# Side-chain edits in an antibody Fv against a bacterial PilZ domain-containing protein

The binder, an antibody Fv, covers a mostly loop-built surface of a bacterial PilZ domain-containing protein, where nonpolar side chains lie among charged and polar ones. All structures and binding effects described here are computed, and none has been measured.

Target sequence: MAIPQGRRQYSRTSVKWPVTLLTSQDKTEGETENVSPTGVFISCTVVPLSEGSLRLVIKVPGHQPINVAGKVVWSKVLNPNKGAPSFGVGVQFTKISENDSHFLREVILKRYGKMINRLIA

Starting Fv: VH: EVQLVESGGGLVQPGGSLRLSCAASGFTFSNYYMHWVRQAPGKGLEWVAGIIIQLSVTYYADSVKGRFTISADTSKNTAYLQMNSLRAEDTAVYYCARSRASRPFDLDYWGQGTLVTVSS VL: DIQMTQSPSSLSASVGDRVTITCRASQFVKNIKVAWYQQKPGKAPKLLIYGASKLQSGVPSRFSGSGSGTDFTLTISSLQPEDFATYYCQQTYSYPATFGQGTKVEIK

A model of the two together, with the target as the first chain:
Amino acid sequence: MAIPQGRRQYSRTSVKWPVTLLTSQDKTEGETENVSPTGVFISCTVVPLSEGSLRLVIKVPGHQPINVAGKVVWSKVLNPNKGAPSFGVGVQFTKISENDSHFLREVILKRYGKMINRLIA
Amino acid sequence: EVQLVESGGGLVQPGGSLRLSCAASGFTFSNYYMHWVRQAPGKGLEWVAGIIIQLSVTYYADSVKGRFTISADTSKNTAYLQMNSLRAEDTAVYYCARSRASRPFDLDYWGQGTLVTVSS
Amino acid sequence: DIQMTQSPSSLSASVGDRVTITCRASQFVKNIKVAWYQQKPGKAPKLLIYGASKLQSGVPSRFSGSGSGTDFTLTISSLQPEDFATYYCQQTYSYPATFGQGTKVEIK
């Protein structure tokens, strides 16, 4: 599952991490679907407000929360029928610490290494 | 001051059509969800339709699906309910209401209502 | 769809009484919440409680809400003359946003 955004610059890895999306007017909860060092795809039950800019607090098991600034690059309804609404939000990071960016690269490399080992075995 | 003002109600024969309007003021219209809720005389509340204005995504109660269309015009800060193929059981006071995007079902402001009577 | 069933359909009470109204969802959903509304004759409903237990701005503290899962309660701790009205619950989880049938609170 990838962000529908022209050309992807980095590999993405599928992770399900809780995330809080903060704007100047609102706060909503979601869950990551995939992540890269430069962005994240989030599923949530409410759509963020239309400001375009937001802060994310990504709650990574076994790691301090990742605080990033980002820009919403797209959003869409994931289930447009009856029932509980679900929305997809693509966020491109605009400010991330070197430590957090490095951590995300390490997560991606670890999962890539696992995939290679399975193919070789 | 948040205000929602419905208009367009009236008497109509079965099979007829009517368009309700909900003029909104006092808030940034495009940032909210809008809903129509109706109440038949002496009866309870029935949610009818909702719209996520930013995404133009609409939802309907089964009782009106295929006959009613909710829409919004952000240039006029107005939501609409187009009602077609009206039936006697559609007779009700129709309220518009809003909800915050973060609390999409909490109807925090309501209009005064407009009466629709469907009668031969 | 999730149906909401209120109990009782009506009740008679005196000023100063503690009033309790219940609302039951037709199925369990882990994070289902409810909103409560007050409606006086000829007027639009007014939001009292959201998120099952959170008081809407401008609503007197004698109103409170509780519950989770399938069972939800609206309580008026000391009924006032202006509280004689019809009360509705509404599930706030999914479309369609269903209401309970209402509970009429009348003067005894």
């Amino acid at each position: 599952m990838a962000i529908p955004q022209g050309r992807r610059q980095y590999s993405r890895t599928s992770v399900k991490w809780p995330v809080t999306l903060l704007t100047s007017q609102d706060k909503t909860e979601g869950e990551t679907e995939n992540v890269s060092p430069t962005g994240v795809f989030i599923s949530c039950t409410v759509v963020p407000l239309s400001e375009g800019s937001l802060r994310l607090v990504i709650k990574v098991p076994g790691h301090q929360p990742i605080n990033v600034a980002g820009k919403v690059v797209w959003s869409k309804v994931l289930n447009p029928n009856k029932g509980a609404p679900s929305f997809g939000v693509g966020v491109q990071f605009t400010k991330i610490s070197e430590n957090d960016s490095h951590f995300l690269r390490e997560v991606i490399l670890k999962r890539y290494g696992k995939m290679i080992n399975r193919l070789i075995a | 001051e948040v205000q929602l003002v419905e208009s367009g109600g009236g008497l109509v024969q079965p099979g007829g059509s009517l368009r309700l309007s909900c003029a909104a003021s006092g808030f940034t219209f495009s940032n909210y969800y809008m809903h129509w809720v109706r109440q038949a005389p002496g009866k309870g509340l029935e949610w009818v339709a909702g719209i996520i204005i930013q995404l133009s995504v609409t939802y309907y109660a089964d009782s009106v699906k295929g006959r009613f269309t909710i829409s919004a015009d952000t240039s006029k800060n107005t939501a609409y309910l187009q009602m077609n193929s009206l039936r006697a059981e559609d007779t009700a006071v129709y309220y518009c209401a809003r909800s915050r995007a973060s609390r999409p079902f909490d109807l925090d402001y309501w209009g005064q209502g407009t009466l629709v009577t469907v009668s031969s | 769809d999730i149906q909401m069933t209120q109990s009782p359909s009506s009740l008679s009470a005196s000023v100063g009484d503690r009033v309790t109204i219940t609302c039951r969802a037709s199925q369990f959903v882990k994070n289902i919440k409810v909103a409560w509304y007050q409606q006086k004759p000829g007027k639009a409903p007014k939001l009292l409680i959201y998120g099952a237990s959170k008081l809407q701005s401008g609503v007197p503290s004698r109103f409170s809400g509780s519950g989770s899962g399938t069972d939800f309660t609206l309580t008026i701790s000391s009924l006032q003359p202006e509280d004689f009205a019809t009360y509705y619950c509404q599930q706030t989880y999914s479309y369609p946003a269903t209401f309970g049938q209402g509970t009429k609170v009348e003067i005894k």

Numbering is sequential along each chain rather than by an antibody scheme. In the starting model, heavy-chain CDR-H3 meets target Asp26, Val46 and Leu49, while CDR-H2 rests on the strand residues Val77 and Phe87. Both chains contact the target loop from Pro80 to Pro85. Each variant is made from, and compared with, the best design so far, called the reference.

Variant 1. Heavy-chain S102M with light-chain A52T is predicted to stabilize the complex greatly. In CDR-H3, Ser102 hydrogen-bonds to target Asp26. Methionine gives up that bond but lies against Asp26, Lys27, Thr28 and Pro48, and neighboring heavy-chain Arg103 gains a salt bridge to Asp26. Light-chain position 52, in CDR-L2, makes no lasting contact before or after. The reach of the flexible, nonpolar methionine is the likelier cause, although the edits are not separated. Both enter the reference.

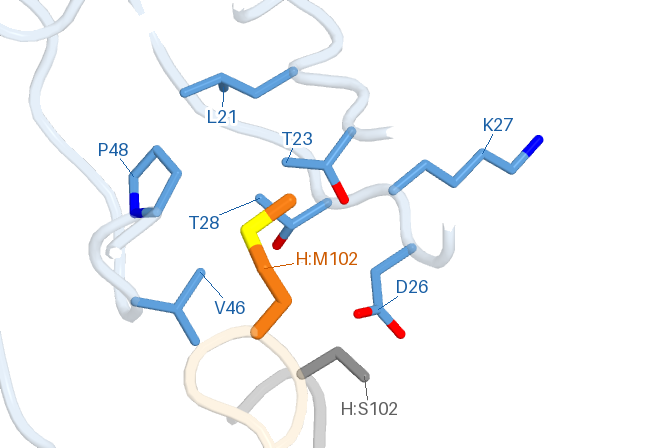
Heavy-chain S102M, with the old side chain in gray, the new one in orange, and target residues including Asp26, Lys27, Thr28 and Pro48 in blue. Only one of the repeated predictions is pictured each time, with dashes for its possible hydrogen bonds; only those that persist from model to model count as bonds in the text.

Variant 2. For heavy-chain F105Y, the predicted effect is positive. This CDR-H3 phenylalanine only grazes target Pro85, and tyrosine brushes both Gly83 and Pro85. Heavy-chain Met102 also comes to rest on target Thr23. Keeping the ring while adding a hydroxyl may suit the edge of a loop, though such faint contacts explain little. The edit is carried forward.

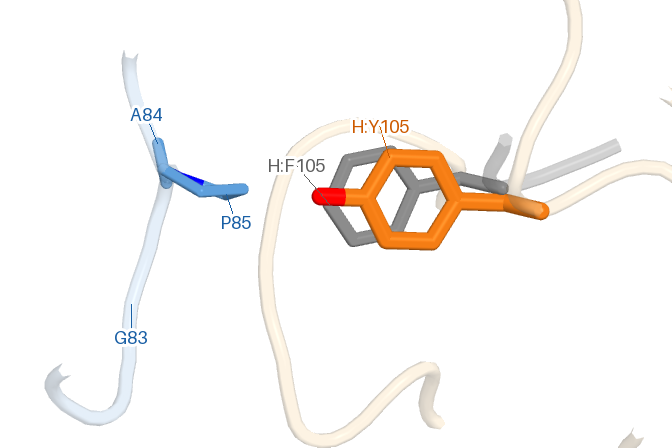
Heavy-chain F105Y beside target Gly83, Ala84 and Pro85.

Variant 3. Heavy-chain N31H is predicted to be harmless but no real help. In CDR-H1, Asn31 lies against target Leu49. Histidine extends this contact to Ser50 and Glu51 and hydrogen-bonds to the Glu51 backbone, but heavy-chain Gln54 loses its bond to the Leu49 backbone. The gain and loss may offset each other, and the reference is unchanged.

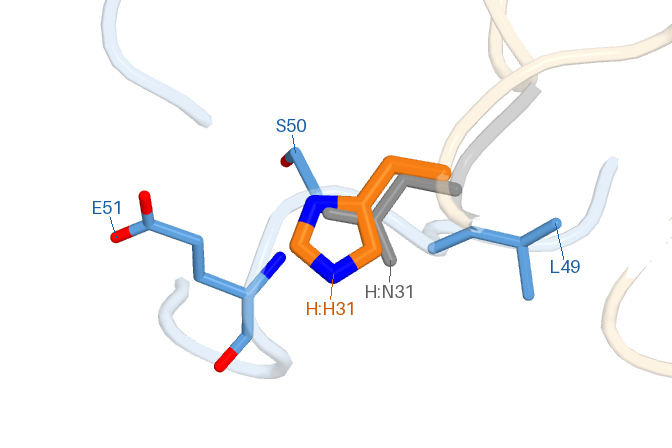
Heavy-chain N31H with target Leu49, Ser50 and Glu51.

Variant 4. Light-chain S94P is computed to be unfavorable. Ser94 in CDR-L3 sits against target Gly83 and Ala84, whereas proline holds no stable contact. Nearby interactions also disappear: heavy-chain Tyr59 with target Asn81, light-chain Tyr93 with Ala84, and the salt bridge from light-chain Asp1 to Lys82. Proline restricts the backbone and may spoil the fit between the two loops. The edit is dropped.

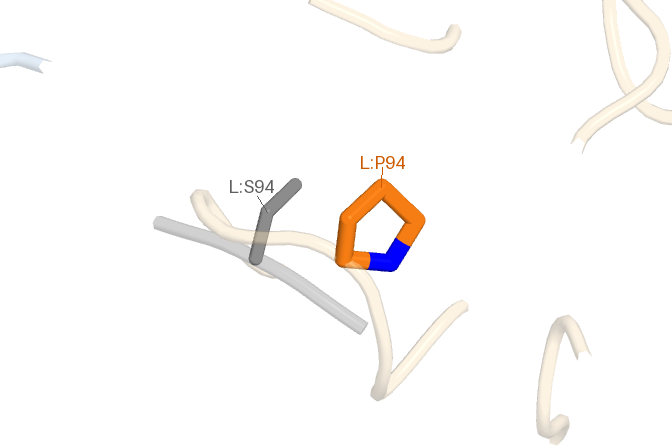
Light-chain S94P, with the old binder laid onto the new pose and no target residue near enough to draw.

Variant 5. Heavy-chain R103Y with light-chain S94I has a strongly negative predicted effect. Arg103 is only marginally in contact with target Asp26 in the reference, and tyrosine lies against that residue and hydrogen-bonds to it. Ile94 keeps target Gly83 but loses Ala84. The binder shifts, bringing light-chain Tyr93 onto target Thr45 while breaking the heavy-chain links from Arg100 to Asp26, Gln54 to Leu49 and Tyr59 to Asn81. The new bond apparently cannot offset these losses. Either edit could be responsible, and neither is kept.

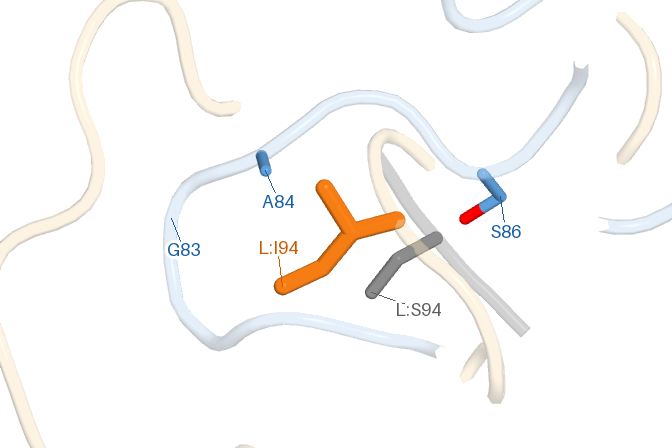
Light-chain S94I near target Gly83, Ala84 and Ser86, with the old binder laid onto the new pose.

Variant 6. Light-chain Y93N/S94R is computed to be about neutral. Tyr93 rests on target Ala84, while the smaller asparagine only skims Ala84 and Pro85. Arg94 retains Gly83 but not Ala84. Heavy-chain Tyr59 and Met102 lose target Asn81 and Thr23, respectively, and light-chain Asp1 loses its salt bridge to Lys82. The contacts do not explain why these losses cost so little. The reference stands.

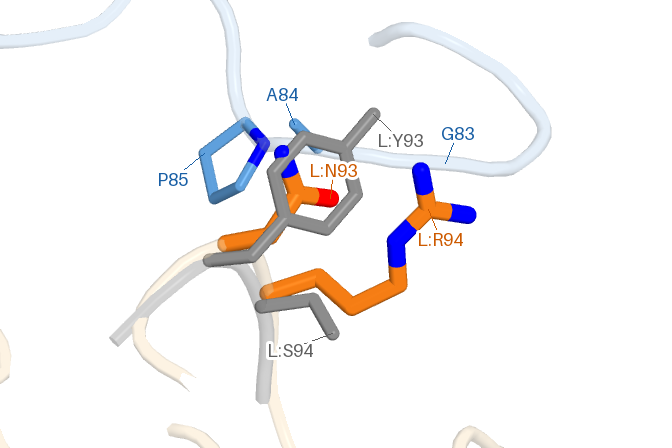
Light-chain Y93N/S94R beside target Gly83, Ala84 and Pro85.

Variant 7. Heavy-chain Y59N is predicted to destabilize the complex. The CDR-H2 tyrosine lies against target Asn81 and Pro85, but asparagine makes no persistent contact, and heavy-chain Gln54 loses its bond to the Leu49 backbone. A short amide probably lacks the reach and flat surface with which a ring covers proline. Tyrosine is retained.

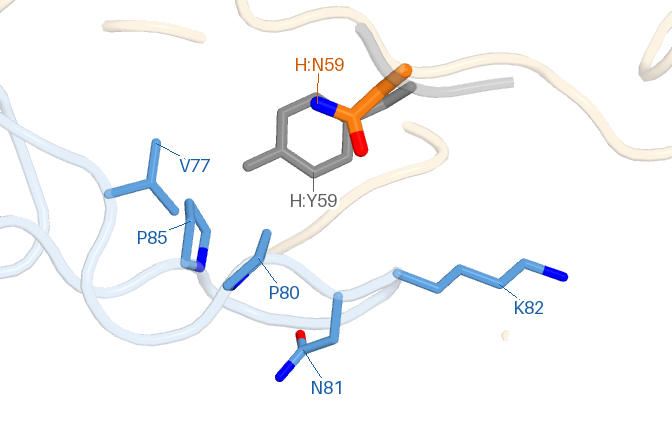
Heavy-chain Y59N facing target Pro80, Asn81, Lys82 and Pro85.

Variant 8. Heavy-chain Y105P is predicted to be very harmful. Tyr105 touches target Gly83 and Pro85 only lightly, yet with proline the binder cannot be placed with confidence. Removing the aromatic ring and constraining the backbone may distort CDR-H3, which would make the residue more important than its contacts suggest. The edit is discarded.

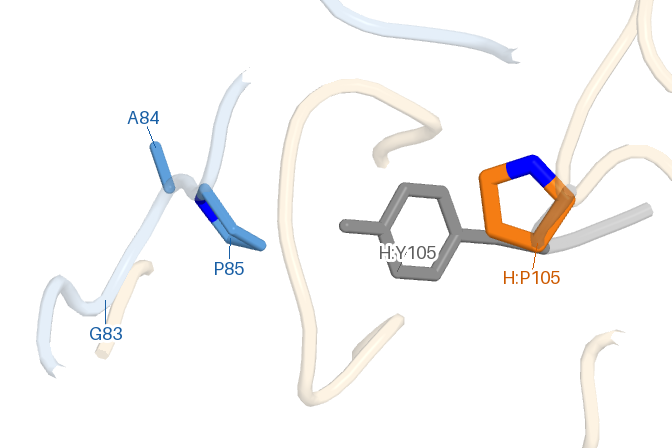
Heavy-chain Y105P near target Gly83, Ala84 and Pro85.

Variant 9. Heavy-chain N31R with light-chain Y95E is computed to be highly unfavorable. Arg31 contacts target Glu51 in place of Leu49. In CDR-L3, Tyr95 covers target Pro85 and makes a backbone-to-backbone hydrogen bond with Gly83, and glutamate sustains neither interaction. Heavy-chain Gln54 loses its bond to Leu49, heavy-chain Tyr59 leaves Asn81, and light-chain Ser94 leaves Ala84. A carboxylate is plausibly a poor partner for the nonpolar proline ring, but the arginine may also contribute. Both edits are dropped.

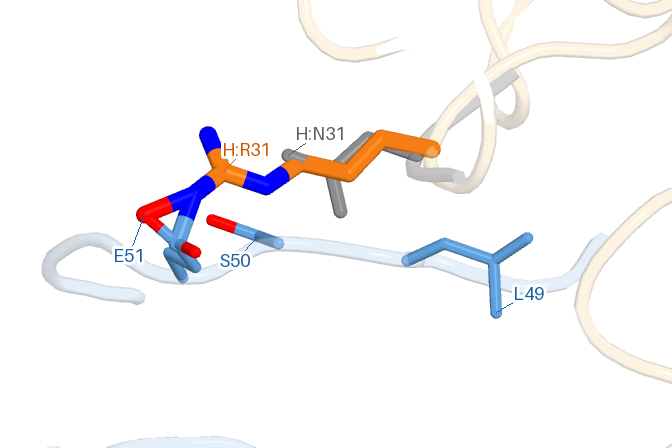
Heavy-chain N31R with target Leu49, Ser50 and Glu51.

Variant 10. The predicted effect of heavy-chain Q54D with light-chain Y95M is sharply negative. In the reference, Gln54 in CDR-H2 lies against target Leu49 and bonds to its backbone, while Tyr95 holds Gly83 and Pro85. The variant has no reliable modelled placement, so its contacts are unknown. Aspartate brings a charge near a leucine and methionine removes a flat ring, either of which could matter. The reference is unchanged.

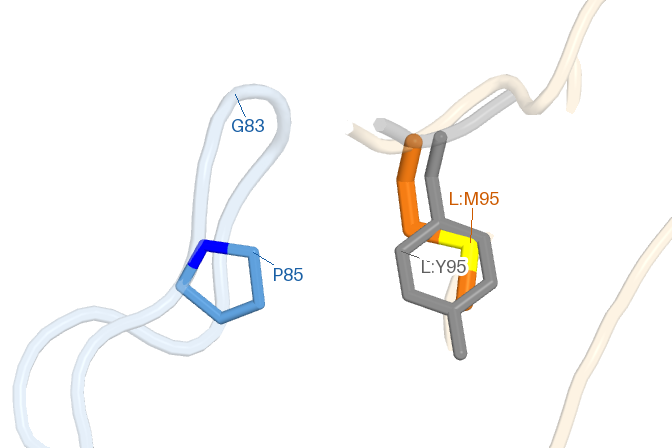
Light-chain Y95M beside target Gly83 and Pro85.

Variant 11. Heavy-chain M102T is predicted to destabilize the complex severely. Met102 spans target Thr23, Asp26, Lys27, Thr28, Val46 and Pro48, and with threonine the position of the binder becomes uncertain. A short, branched side chain presumably cannot bridge these two target segments. This single edit supports the importance of methionine, which stays.

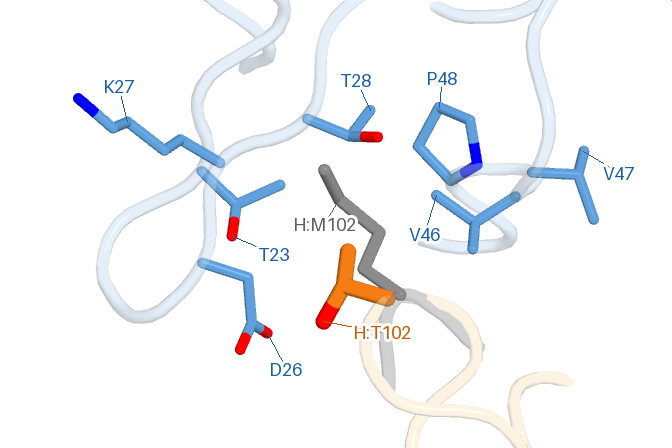
Heavy-chain M102T, laid onto the earlier design's pose, among target Thr23, Asp26, Lys27, Thr28, Val46 and Pro48.

Variant 12. Heavy-chain Y33R with light-chain Y95L is predicted to do considerable harm. In CDR-H1, Tyr33 lightly touches target Val47, Leu49 and Phe87, whereas arginine grazes only Val47. Leu95 trades the Gly83 bond and Pro85 contact for a faint touch on target Lys82. Light-chain Tyr93 and Ser94 both leave Ala84, and heavy-chain Tyr59 leaves Asn81. A charge beside nonpolar residues and a loosened hold on the loop may both contribute. Neither edit is kept.

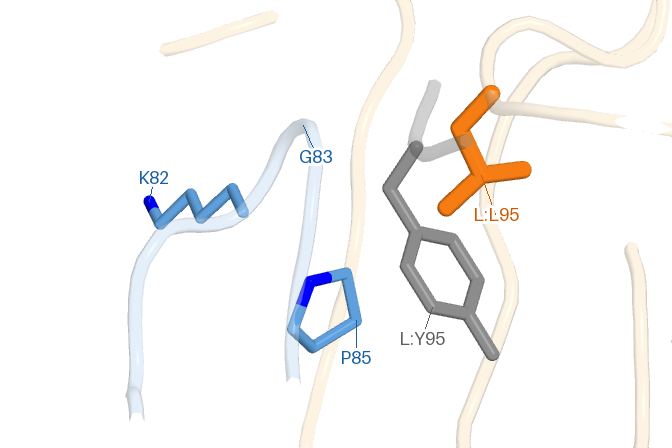
Light-chain Y95L near target Lys82, Gly83 and Pro85.

Variant 13. On its own, heavy-chain Y33D is computed to be strongly unfavorable. The slight contacts of Tyr33 with target Val47, Leu49 and Phe87 give way to a model with no dependable binding position. As with arginine, a charged group replaces a ring next to a hydrophobic patch, which likely offers little to make up for displaced water. Tyrosine remains.

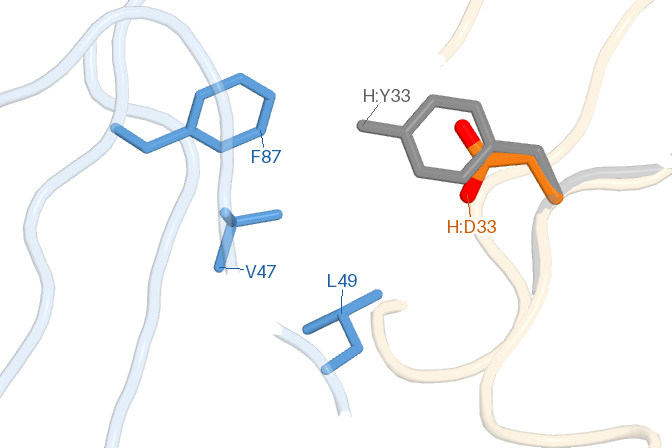
Heavy-chain Y33D, laid onto the earlier design's pose, facing target Val47, Leu49 and Phe87.

Variant 14. Heavy-chain I52V/R100S has a negative predicted effect. Ile52 in CDR-H2 presses against target Phe87, while the shorter valine only brushes Phe87 and Val47. In CDR-H3, serine cannot reproduce the salt bridge from Arg100 to target Asp26 and scarcely reaches that residue. Heavy-chain Gln54 also loses its Leu49 bond, and Met102 leaves Val46. Looser packing and the missing charge pair are both plausible causes, and the edits are dropped.

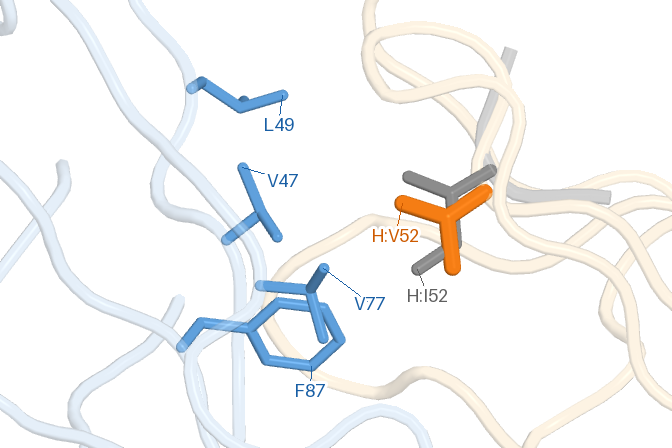
Heavy-chain I52V with target Val47, Leu49, Val77 and Phe87.

Variant 15. Heavy-chain I52L/Y59W is predicted to be helpful. Leucine preserves the isoleucine's contact with target Phe87. Like tyrosine, Trp59 covers target Pro85, but it replaces simple contact with Asn81 by a hydrogen bond to that residue's backbone. The indole offers both a broad face and a hydrogen-bond donor, which may explain the gain, although leucine's share is not isolated. The loss of the bond from heavy-chain Gln54 to Leu49 is evidently tolerated. Both edits enter the reference.

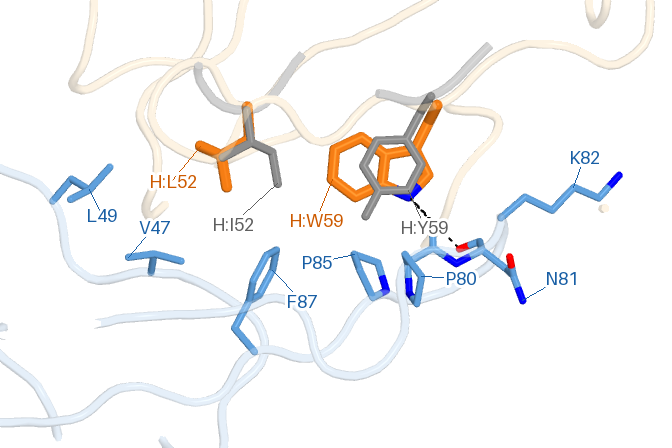
Heavy-chain I52L/Y59W with target residues including Asn81, Pro85 and Phe87.

Variant 15 is the best design overall, combining heavy-chain I52L/Y59W/S102M/F105Y with light-chain A52T. Its interface is modelled with confidence, and its predicted binding is far better than that of the starting Fv.

Final Fv: VH: EVQLVESGGGLVQPGGSLRLSCAASGFTFSNYYMHWVRQAPGKGLEWVAGILIQLSVTWYADSVKGRFTISADTSKNTAYLQMNSLRAEDTAVYYCARSRAMRPYDLDYWGQGTLVTVSS VL: DIQMTQSPSSLSASVGDRVTITCRASQFVKNIKVAWYQQKPGKAPKLLIYGTSKLQSGVPSRFSGSGSGTDFTLTISSLQPEDFATYYCQQTYSYPATFGQGTKVEIK

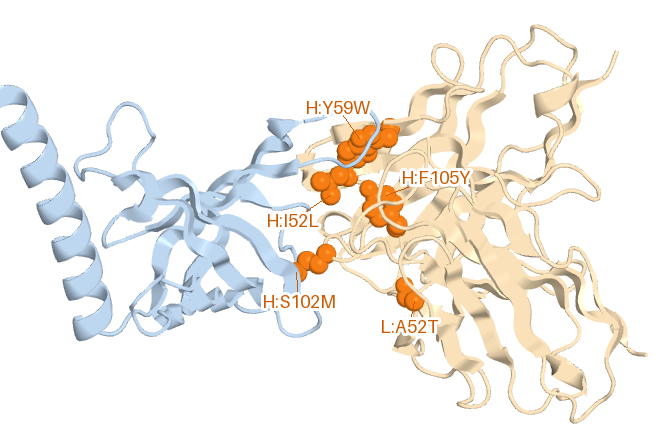
The final complex, with the target in pale blue, the binder in pale orange and the side chains that differ from the start as orange spheres.

Against this target, the predictions favor a long, nonpolar side chain at heavy-chain 102, where methionine bridges the Thr23 to Thr28 segment and Val46 and Pro48. They favor aromatic residues around target Pro85: tryptophan at heavy-chain 59, which also bonds to the Asn81 backbone, and tyrosine at heavy-chain 105 and light-chain 95. The evidence for light-chain 95 is less direct, since every replacement there comes with a second edit. Near target Val47, Leu49 and Phe87, the preferred designs keep tyrosine at heavy-chain 33 and leucine or isoleucine at heavy-chain 52. The final model also pairs heavy-chain Arg100 with target Asp26, and heavy-chain Asp62 and light-chain Asp1 with target Lys82, although none of these salt bridges is tested alone.

The predictions disfavor short polar residues at heavy-chain 59 and 102, charge at heavy-chain 33, and proline at heavy-chain 105 or light-chain 94. Heavy-chain 31 accepts histidine, and light-chain 93 and 94 accept asparagine and arginine together, but without a computed gain.